# Substitutions in an antibody Fv against a YdhG-like protein

The target was a YdhG-like domain-containing protein from Actinomycetes, and the binder was an antibody Fv. All structures and binding effects described here were computed, and none was measured in a laboratory.

Target: MTTIDELVAGLDDERRETATRLCTLLDSALPEASARVYHGHPVWLDEARPVAGFKPFPRYVTFMIWNAEPIDDTSGTLVPGARMSTVKYAAAEEIDEALVRDWLARSAGVRGA

Starting design: VH: QVQLVQSGAEVKKPGSSVKVSCKASGGKYALNDLSWVRQAPGQGLEWMGWIRAVVDQTNYAQKFQGRVIITADESSNTAYMELNSLKSEDTAVYYCAKLFSPGSYSSSSISYLPFGIWGQGTMVTVSS VL: DIVLTQTPLSLPVSLGDQASISCRSSQSLLHISGDNILHWYLQKPGQSPKLLIYKASNRFSGVPDRFSGSGSGTDFTLKISRVEAEDLGVYFCSQNVRSPIVTFGAGTKLELK

Computed backbone of the complex, before any changes:
């Protein structure tokens, strides 16, 4: 059973830096969530329900937020999908932590506040 | 340090196309977050679009949607801007430009930083 | 698109004068981080634009301290405390608060009387 720490440690330097930043951010923003490798990539879950996660690729990391309704993202950065919204980060410095925290707060309200 | 060197001046007829190159030297991810900006003689600056080559993403200003194509060749570290169906109003200097990176961690993304590195510009003249 | 309106469009000065240039935005440029995503460039004749001020008030490296930027939300000002000959040219404000979209003001020509 691969842990998040083991998965992240196995990444190349650039992917690992980005993934580590996302882990720190998500642990901080979702303190009540349980985090585990879920369907092959790191996911933060509220009980059994996925909230956010990321999937490393060779040249970027895709960040994912699960949402029942589109998140109001005035930045235009999130790409909406059927059950999740995504953004691709080529480097850790592309992560807008304040914006990600805002997205997570908005998705929490949808989940059943 | 990233440096941007553009192709030379061009003279074009109305209805034709132009393809301007921008070669980046140095810098990690040099073709990610590269923009094209134009300036008609005596006029202001107009953003045309950008490319994030690493994630295979482009975005265009609405004014140029359908006429501009921005591409990258990572093997030569060169980006291209092609503008089709040229009109006399397209006579301008065309710049490639790259976002400034401060080199330190910030709570905001580098995507909200200004253009810190500009190419030298490429004059495109559209005349009969 | 967010429209930036610069005033004045032409600013005649004598060397040593104080100069003030306004940039007004049709929408707020305040990012959720608290930063104002408004930048200033100087373009000298025959040259590419050069960055002066970023995020409303931060001087770029090598820019003399006679340049200062201020403002928040929709109203921004660039000031030059004592105009020197090398300061002559066209000043542009620019915003990218809805990255990747960028818009520019029409420019302010700083020129000798």
């Amino acid at each position: 059973m691969t842990t998040i720490d083991e998965l992240v440690a196995g990444l190349d330097d650039e992917r690992r830096e980005t993934a580590t930043r996302l882990c720190t951010l998500l642990d901080s923003a979702l303190p009540e969530a349980s985090a585990r490798v879920y369907h092959g990539h790191p996911v933060w879950l509220d009980e059994a329900r996925p909230v956010a996660g990321f999937k490393p690729f060779p040249r970027y990391v895709t960040f994912m937020i699960w949402n029942a309704e589109p998140i109001d993202d005035t930045s235009g950065t999130l790409v909406p999908g059927a059950r999740m919204s995504t953004v691709k980060y080529a480097a850790a410095e592309e992560i807008d932590e304040a914006l990600v925290r805002d997205w997570l707060a908005r998705s929490a309200g949808v989940r059943g506040a | 340090q990233v440096q941007l060197v553009q192709s030379g001046a061009e003279v074009k007829k109305p209805g034709s196309s132009v393809k301007v190159s921008c070669k980046a030297s140095g810098g990690k991810y040099a073709l990610n977050d590269l923009s094209w900006v134009r300036q008609a003689p005596g006029q202001g600056l107009e953003w045309m679009g950008w490319i994030r080559a690493v994630v295979d993403q482009t975005n265009y200003a609405q004014k140029f949607q359908g006429r501009v194509i921005i591409t990258a060749d990572e093997s030569s570290n060169t980006a291209y801007m092609e503008l089709n169906s040229l009109k006399s109003e397209d006579t301008a200097v065309y710049y490639c430009a790259k976002l400034f990176s401060p080199g330190s961690y910030s709570s905001s993304s580098i995507s909200y930083l200004p253009f810190g590195i500009w190419g030298q510009g490429t004059m495109v003249t559209v005349s009969s | 698109d967010i429209v930036l309106t610069q005033t004045p469009l032409s600013l005649p000065v004598s060397l040593g004068d104080q100069a003030s240039i306004s940039c007004r935005s049709s929408q707020s440029l305040l990012h959720i981080s608290g930063d104002n995503i408004l930048h200033w460039y100087l373009q000298k004749p025959g040259q590419s634009p050069k960055l002066l001020i970023y995020k409303a008030s931060n001087r770029f490296s090598g820019v003399p301290d006679r340049f200062s930027g201020s403002g928040s939300g929709t109203d921004f000002t660039l000031k030059i405390s004592r105009v020197e000959a090398e300061d002559l040219g066209v000043y542009f404000c620019s915003q990218n608060v809805r990255s990747p979209i960028v818009t520019f003001g029409a420019g302010t020509k700083l020129e000798l009387k």

The prefixes H: and L: mark the antibody's heavy and light chains, each numbered sequentially. Unprefixed residues belong to the target.

In the starting model, CDR-H1 reached Glu14 and Glu94. In CDR-H2, H:Arg52 paired with Glu94, H:Val54 rested on Arg59 and Ala90, and H:Val55 on Tyr60 and Lys88. Framework residue H:Glu74 formed a salt bridge with Arg59. CDR-H3 lay along Glu93, Glu94 and Asp96, while CDR-L1 met Asp96 and the helix bearing Ala98, Leu99 and Asp102.

Each trial was built on and compared with the template, the best design so far.

## Trial 1: H:R52Y and L:S99G

H:Arg52 formed a salt bridge with Glu94 and a hydrogen bond to the Lys88 backbone, whereas L:Ser99 only grazed Ser75. The variant scored far below the template and could not be placed reliably. Tyrosine lacks the charge to pair with Glu94, a plausible cause, although the glycine was not tested separately.

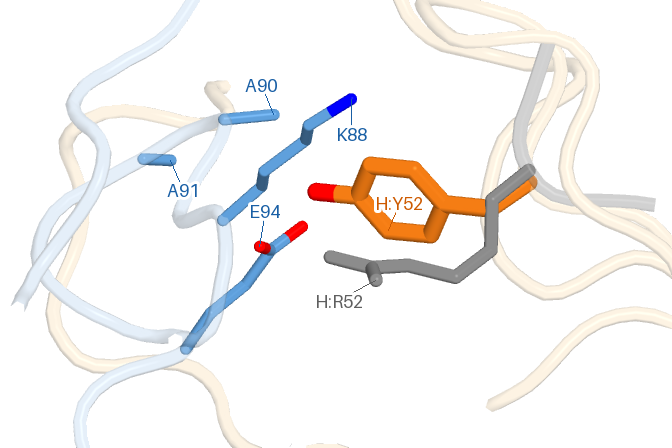
H:R52Y, overlaid on the earlier pose near Lys88 and Glu94, with the old side chain gray, the new one orange and target residues blue. These views use one predicted model apiece and draw its polar contacts as dashes; the discussion ignores those that don't recur across predictions.

## Trial 2: H:Y29R, H:Y105W and H:S109Y

H:Tyr29 lay against Glu14 and hydrogen-bonded to it, and H:Tyr105 had no stable contact. H:Ser109 bonded to the Glu94 backbone and rested on Asp96. Predicted affinity was essentially unchanged. H:Arg29 formed salt bridges with Glu14 and Glu93, and H:Trp105 leaned on Glu93, while H:Tyr109 kept only the Asp96 contact. Gains and losses may have cancelled, and exposed salt bridges often add little because water already stabilizes the charges.

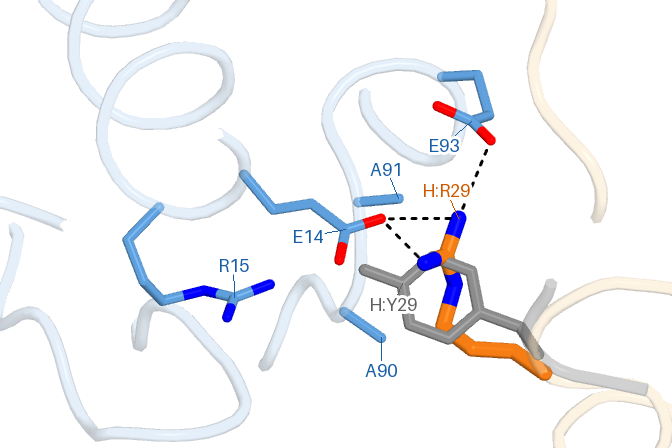
H:Y29R with Glu14 and Glu93.

## Trial 3: H:I110S and L:I32V

H:Ile110 sat against Glu93 and Glu94, and L:Ile32 against Ala98, Leu99 and Asp102. The pair scored level with the template. H:Ser110 made a backbone-to-backbone hydrogen bond with Glu93, which needs no particular side chain. L:Val32 no longer reached Asp102 but still covered Ala98 and Leu99, perhaps the more useful, nonpolar part of that surface.

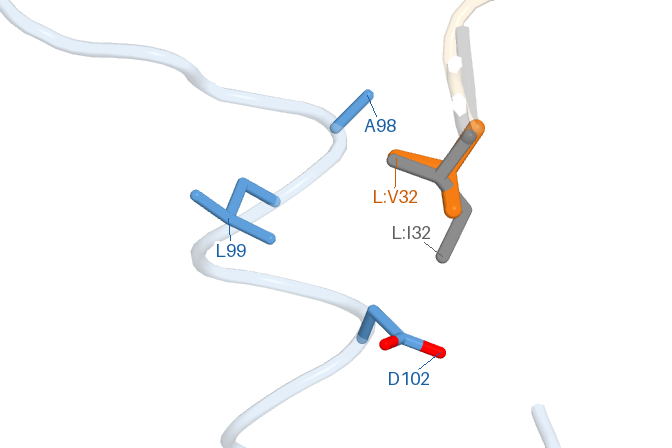
L:I32V with Ala98, Leu99 and Asp102.

## Trial 4: H:Y29V, H:S109T and L:I32S

The original residues touched Glu14, the Glu94 backbone and Asp96, and the Ala98 helix, respectively. This design was predicted to bind far worse, with no dependable pose. Serine offers little nonpolar surface to Ala98 and Leu99, but either heavy-chain substitution could also have been responsible.

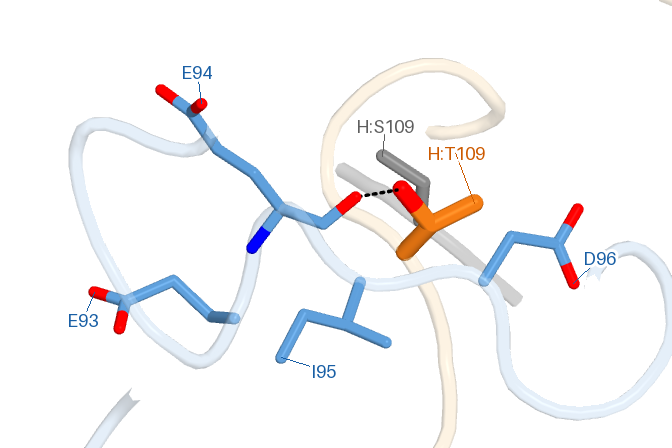
H:S109T with Glu94 and Asp96.

## Trial 5: H:Y105S, H:S109N and L:I32T

H:Tyr105 had no regular partner, H:Ser109 met Glu94 and Asp96, and L:Ile32 covered Ala98 and Leu99. Predicted affinity decreased sharply, and the binding geometry was uncertain. Threonine resembles the tolerated valine but has a hydroxyl in place of a methyl, so polarity at L:32 was a suspect, though not an isolated one.

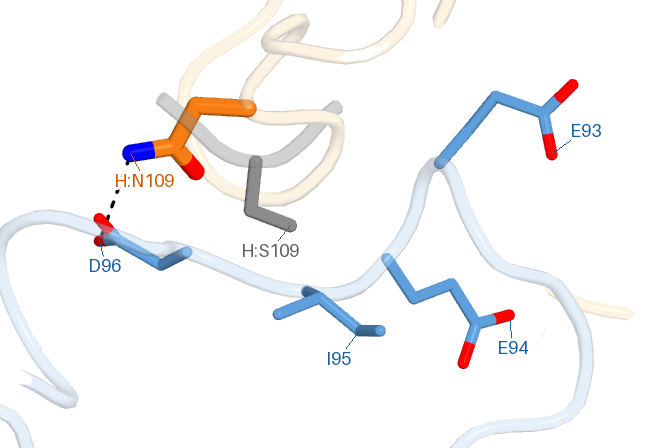
H:S109N with Glu94 and Asp96.

## Trial 6: H:Y105K, H:S109K and L:I32A

The same positions changed again: the unengaged H:Tyr105, H:Ser109 on Glu94 and Asp96, and L:Ile32 on the helix. In silico, the variant roughly matched the template. Both lysines merely brushed the acidic surface, and L:Ala32 rested only on Asp102. Neighbors may have compensated: H:Ser108 bonded to Glu94, H:Tyr112 reached Leu99, and H:Ile110 gained Tyr89 while leaving Glu93.

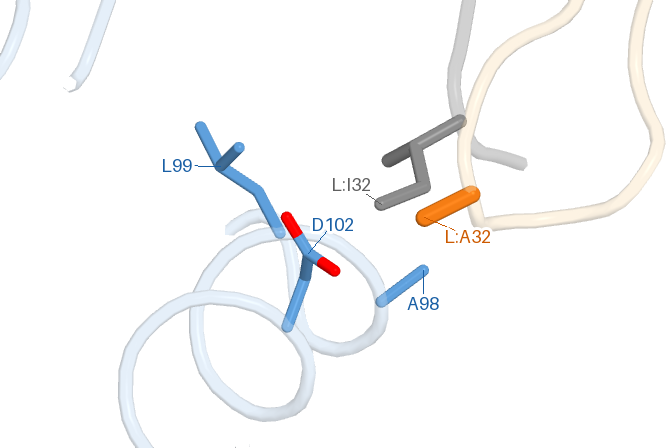
L:I32A with Ala98, Leu99 and Asp102.

## Trial 7: H:S107D and L:S33T

H:Ser107 had no persistent contact, and L:Ser33 only skimmed Ala98. The variant underperformed in silico and gave no trustworthy pose. An added aspartate might be repelled by this acidic face, but the original contacts did not explain the loss.

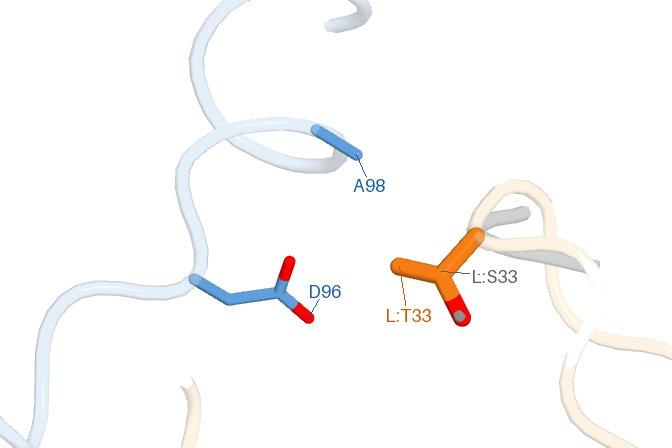
L:S33T with Asp96 and Ala98.

## Trial 8: H:S101G and H:Y105Q

H:Ser101 grazed Glu93, and H:Tyr105 made no lasting contact. Predicted affinity stayed about the same. Neither new residue engaged the target steadily, suggesting that these side chains contributed little in this template.

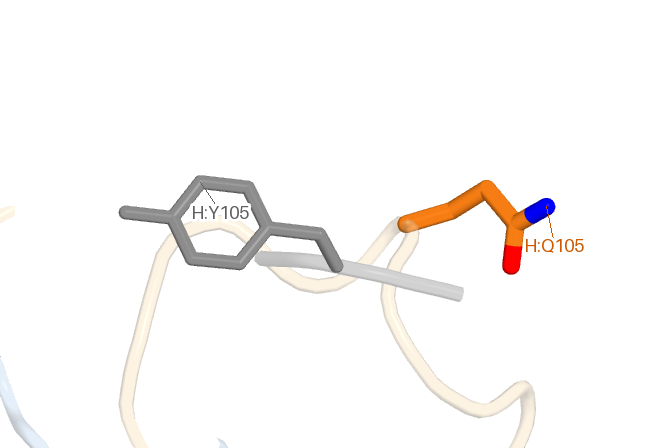
H:Y105Q, with the old binder overlaid on the new pose and no target residue near enough to draw.

## Trial 9: H:R52G, H:S107Q and L:I32N

H:Arg52 held Glu94 and the Lys88 backbone, H:Ser107 had no steady partner, and L:Ile32 lay on the helix. The design scored far below the template, and its placement was unresolved. It combined two features of earlier large losses, an uncharged H:52 and a polar L:32, so either could have mattered.

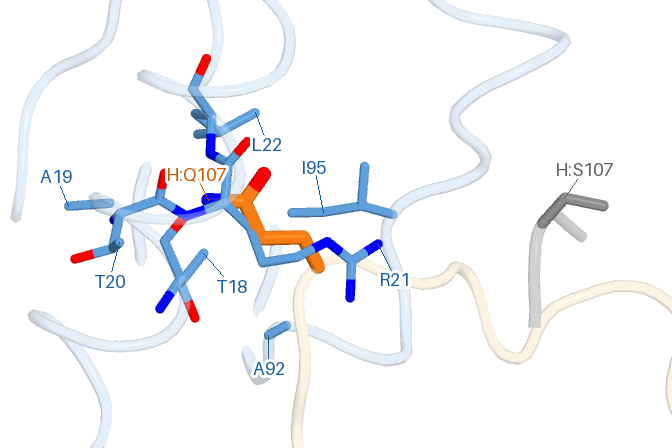
H:S107Q, overlaid on the earlier pose near Arg21, Ala92 and Ile95.

## Trial 10: H:V54T, H:Y105N and H:I110M

H:Val54 rested on Arg59 and Ala90, H:Tyr105 was unengaged, and H:Ile110 contacted Glu93 and Glu94. Binding was predicted to be much worse, and no reliable complex emerged. A hydroxyl at H:54 may suit poorly a patch formed by alanine and arginine's hydrocarbon stem, though the CDR-H3 substitutions could share the blame.

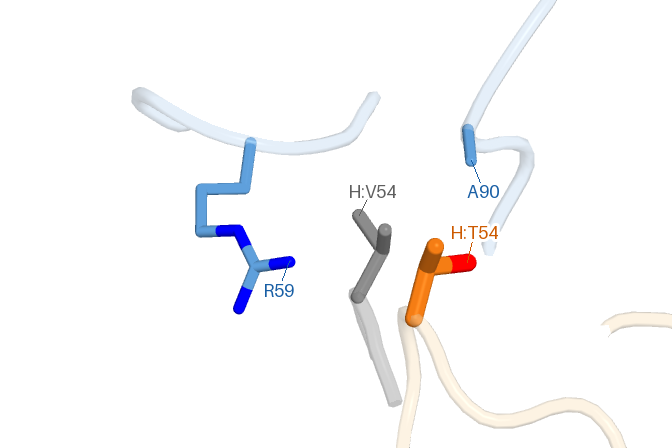
H:V54T with Arg59 and Ala90.

## Trial 11: H:Y105D, H:S107R and H:I110L

Of the original residues, only H:Ile110 had steady contacts, with Glu93 and Glu94. The variant scored on a par with the template. H:Leu110 just reached Glu94, and neither new charge found a partner. The loop could evidently accept an aspartate, so charge alone seemed a poor guide here.

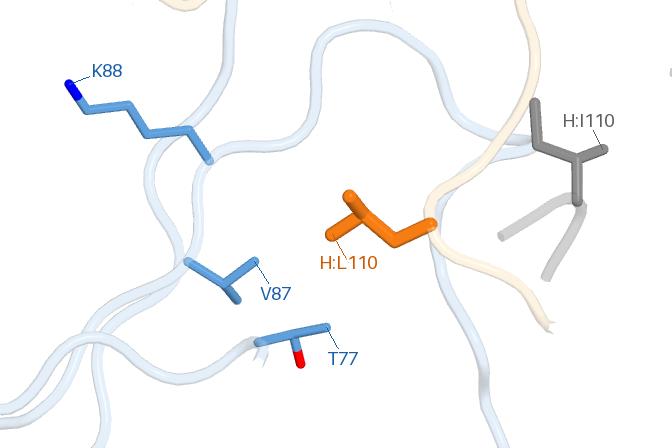
H:I110L, with the old binder overlaid on the new pose, near Thr77, Val87 and Lys88.

## Trial 12: H:Y29N and H:S107G

H:Tyr29 was bonded to and resting on Glu14, while H:Ser107 had no stable contact. Predicted affinity increased, and this design became the template. H:Asn29 hydrogen-bonded to Arg59 instead, H:Gly107 lightly touched Ile95, and the unchanged H:Tyr105 settled against Glu93. Glycine's backbone freedom may have let CDR-H3 approach more closely, but the two substitutions were not separated.

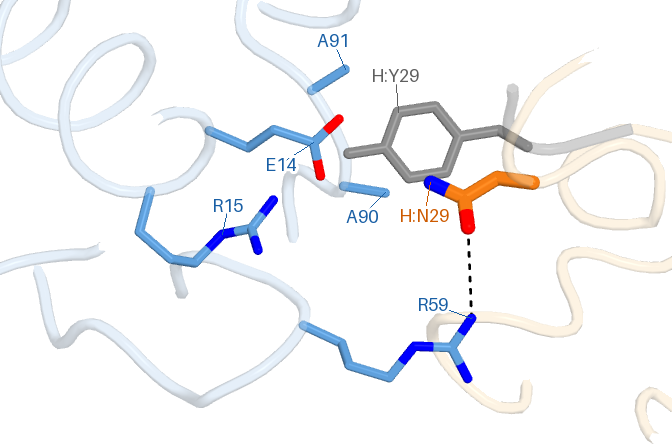
H:Y29N with Glu14 and Arg59.

## Trial 13: H:F100I, H:S109G and L:R98Q

In the new template, H:Phe100 had no steady target contact, and L:Arg98 grazed Thr74 and Ser75. H:Ser109 bonded to the Glu94 backbone and lay against Glu94 and Asp96. The variant was predicted to bind worse. H:Ile100 and L:Gln98 behaved like their predecessors, but H:Gly109 only skimmed Glu93 through Asp96. Hydrogen bonds from H:Asn29 to Arg59 and H:Tyr112 to Asp96 also vanished, as did the contact of L:Ile32 with Leu99. Since H:109 had earlier lost its bond without a net penalty, this wider loosening seemed the likelier explanation.

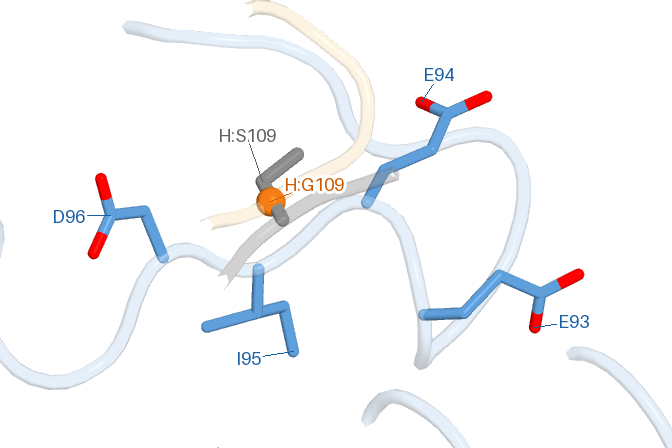
H:S109G with Glu94 and Asp96.

## Trial 14: H:D33Q, H:R52K and H:S108A

H:Asp33 had no regular contact, H:Arg52 held Glu94 and the Lys88 backbone, and H:Ser108 brushed Ile95. This combination outperformed the template in silico and replaced it. H:Lys52 preserved both of arginine's interactions, H:Gln33 grazed Glu94, and H:Ala108 lightly touched Glu93 and Ile95. H:Tyr105 gained Ile95 and H:Gly107 formed a backbone-to-backbone hydrogen bond with Glu97, although the bonds from H:Asn29 to Arg59 and H:Tyr112 to Asp96 were lost. Removing a negative charge near Glu94 and seating CDR-H3 more closely may both have helped.

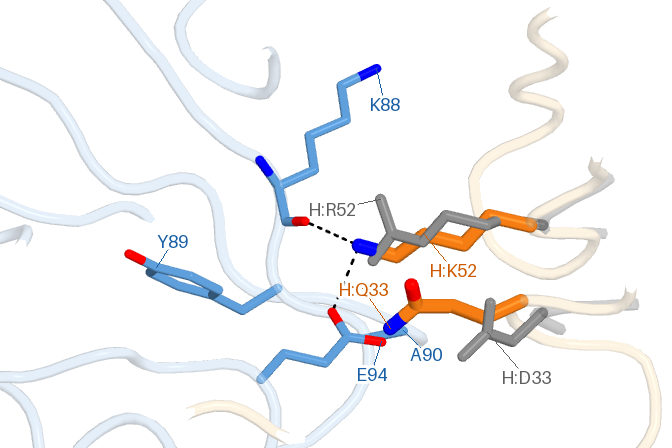
H:R52K and H:D33Q with Lys88 and Glu94.

## Trial 15: H:N32F, H:S101N and H:Y112N

All three original residues now made only glancing contacts: H:Asn32 with Ala90, H:Ser101 with Glu93, and H:Tyr112 with Ser75, Asp96 and Leu99. Predicted affinity decreased steeply, and no pose was credible. Such light contacts did not explain the drop, which might instead reflect altered loop shapes.

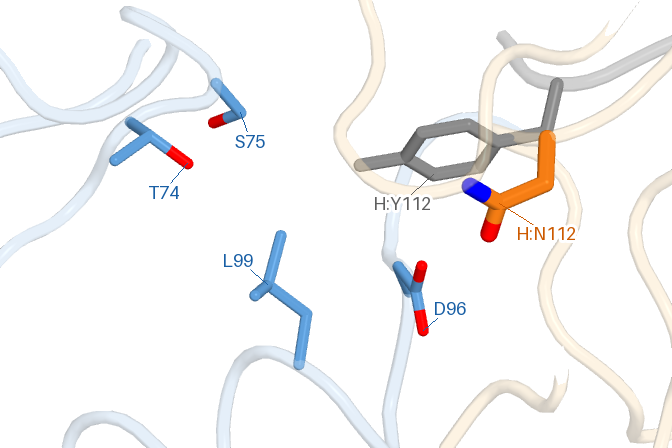
H:Y112N with Ser75, Asp96 and Leu99.

## What the target wants from a binder

The best design came from trial 14 and carried H:Y29N, H:D33Q, H:R52K, H:S107G and H:S108A. It was predicted to bind far better than the start, with moderate confidence in its modelled interface.

Final design: VH: QVQLVQSGAEVKKPGSSVKVSCKASGGKNALNQLSWVRQAPGQGLEWMGWIKAVVDQTNYAQKFQGRVIITADESSNTAYMELNSLKSEDTAVYYCAKLFSPGSYSGASISYLPFGIWGQGTMVTVSS VL: DIVLTQTPLSLPVSLGDQASISCRSSQSLLHISGDNILHWYLQKPGQSPKLLIYKASNRFSGVPDRFSGSGSGTDFTLKISRVEAEDLGVYFCSQNVRSPIVTFGAGTKLELK

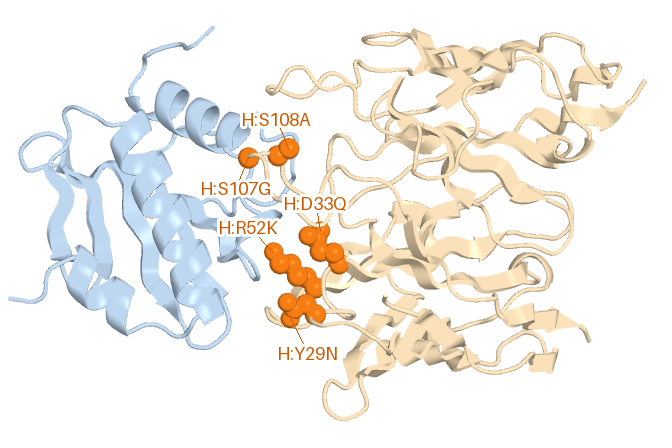
The final complex, with the target pale blue, the binder pale orange and side chains that differ from the start as orange spheres.

The predictions favored a positive side chain at H:52, bridging to Glu94 and bonding to the Lys88 backbone. Beside it, the best design retained nonpolar H:Val54 and H:Val55 on Arg59, Ala90, Tyr60 and Lys88, and acidic H:Glu74 paired with Arg59. At L:32 they favored a nonpolar residue, with isoleucine covering Ala98, Leu99 and Asp102.

Along Glu93 through Glu97, they favored a closely fitting CDR-H3 that bonded to the target's backbone through H:Gly107, H:Ser109 and H:Ile110. With small residues at H:107 and H:108, the initially idle H:Tyr105 rested on Arg21, Glu93 and Ile95 and bonded to the Ile95 backbone.

The clearest features to avoid were an uncharged H:52 and a polar L:32, which accompanied large predicted losses whenever they were tried. Adding positive charges to this acidic face brought no net predicted gain. Because every trial combined substitutions, these preferences remain inferences.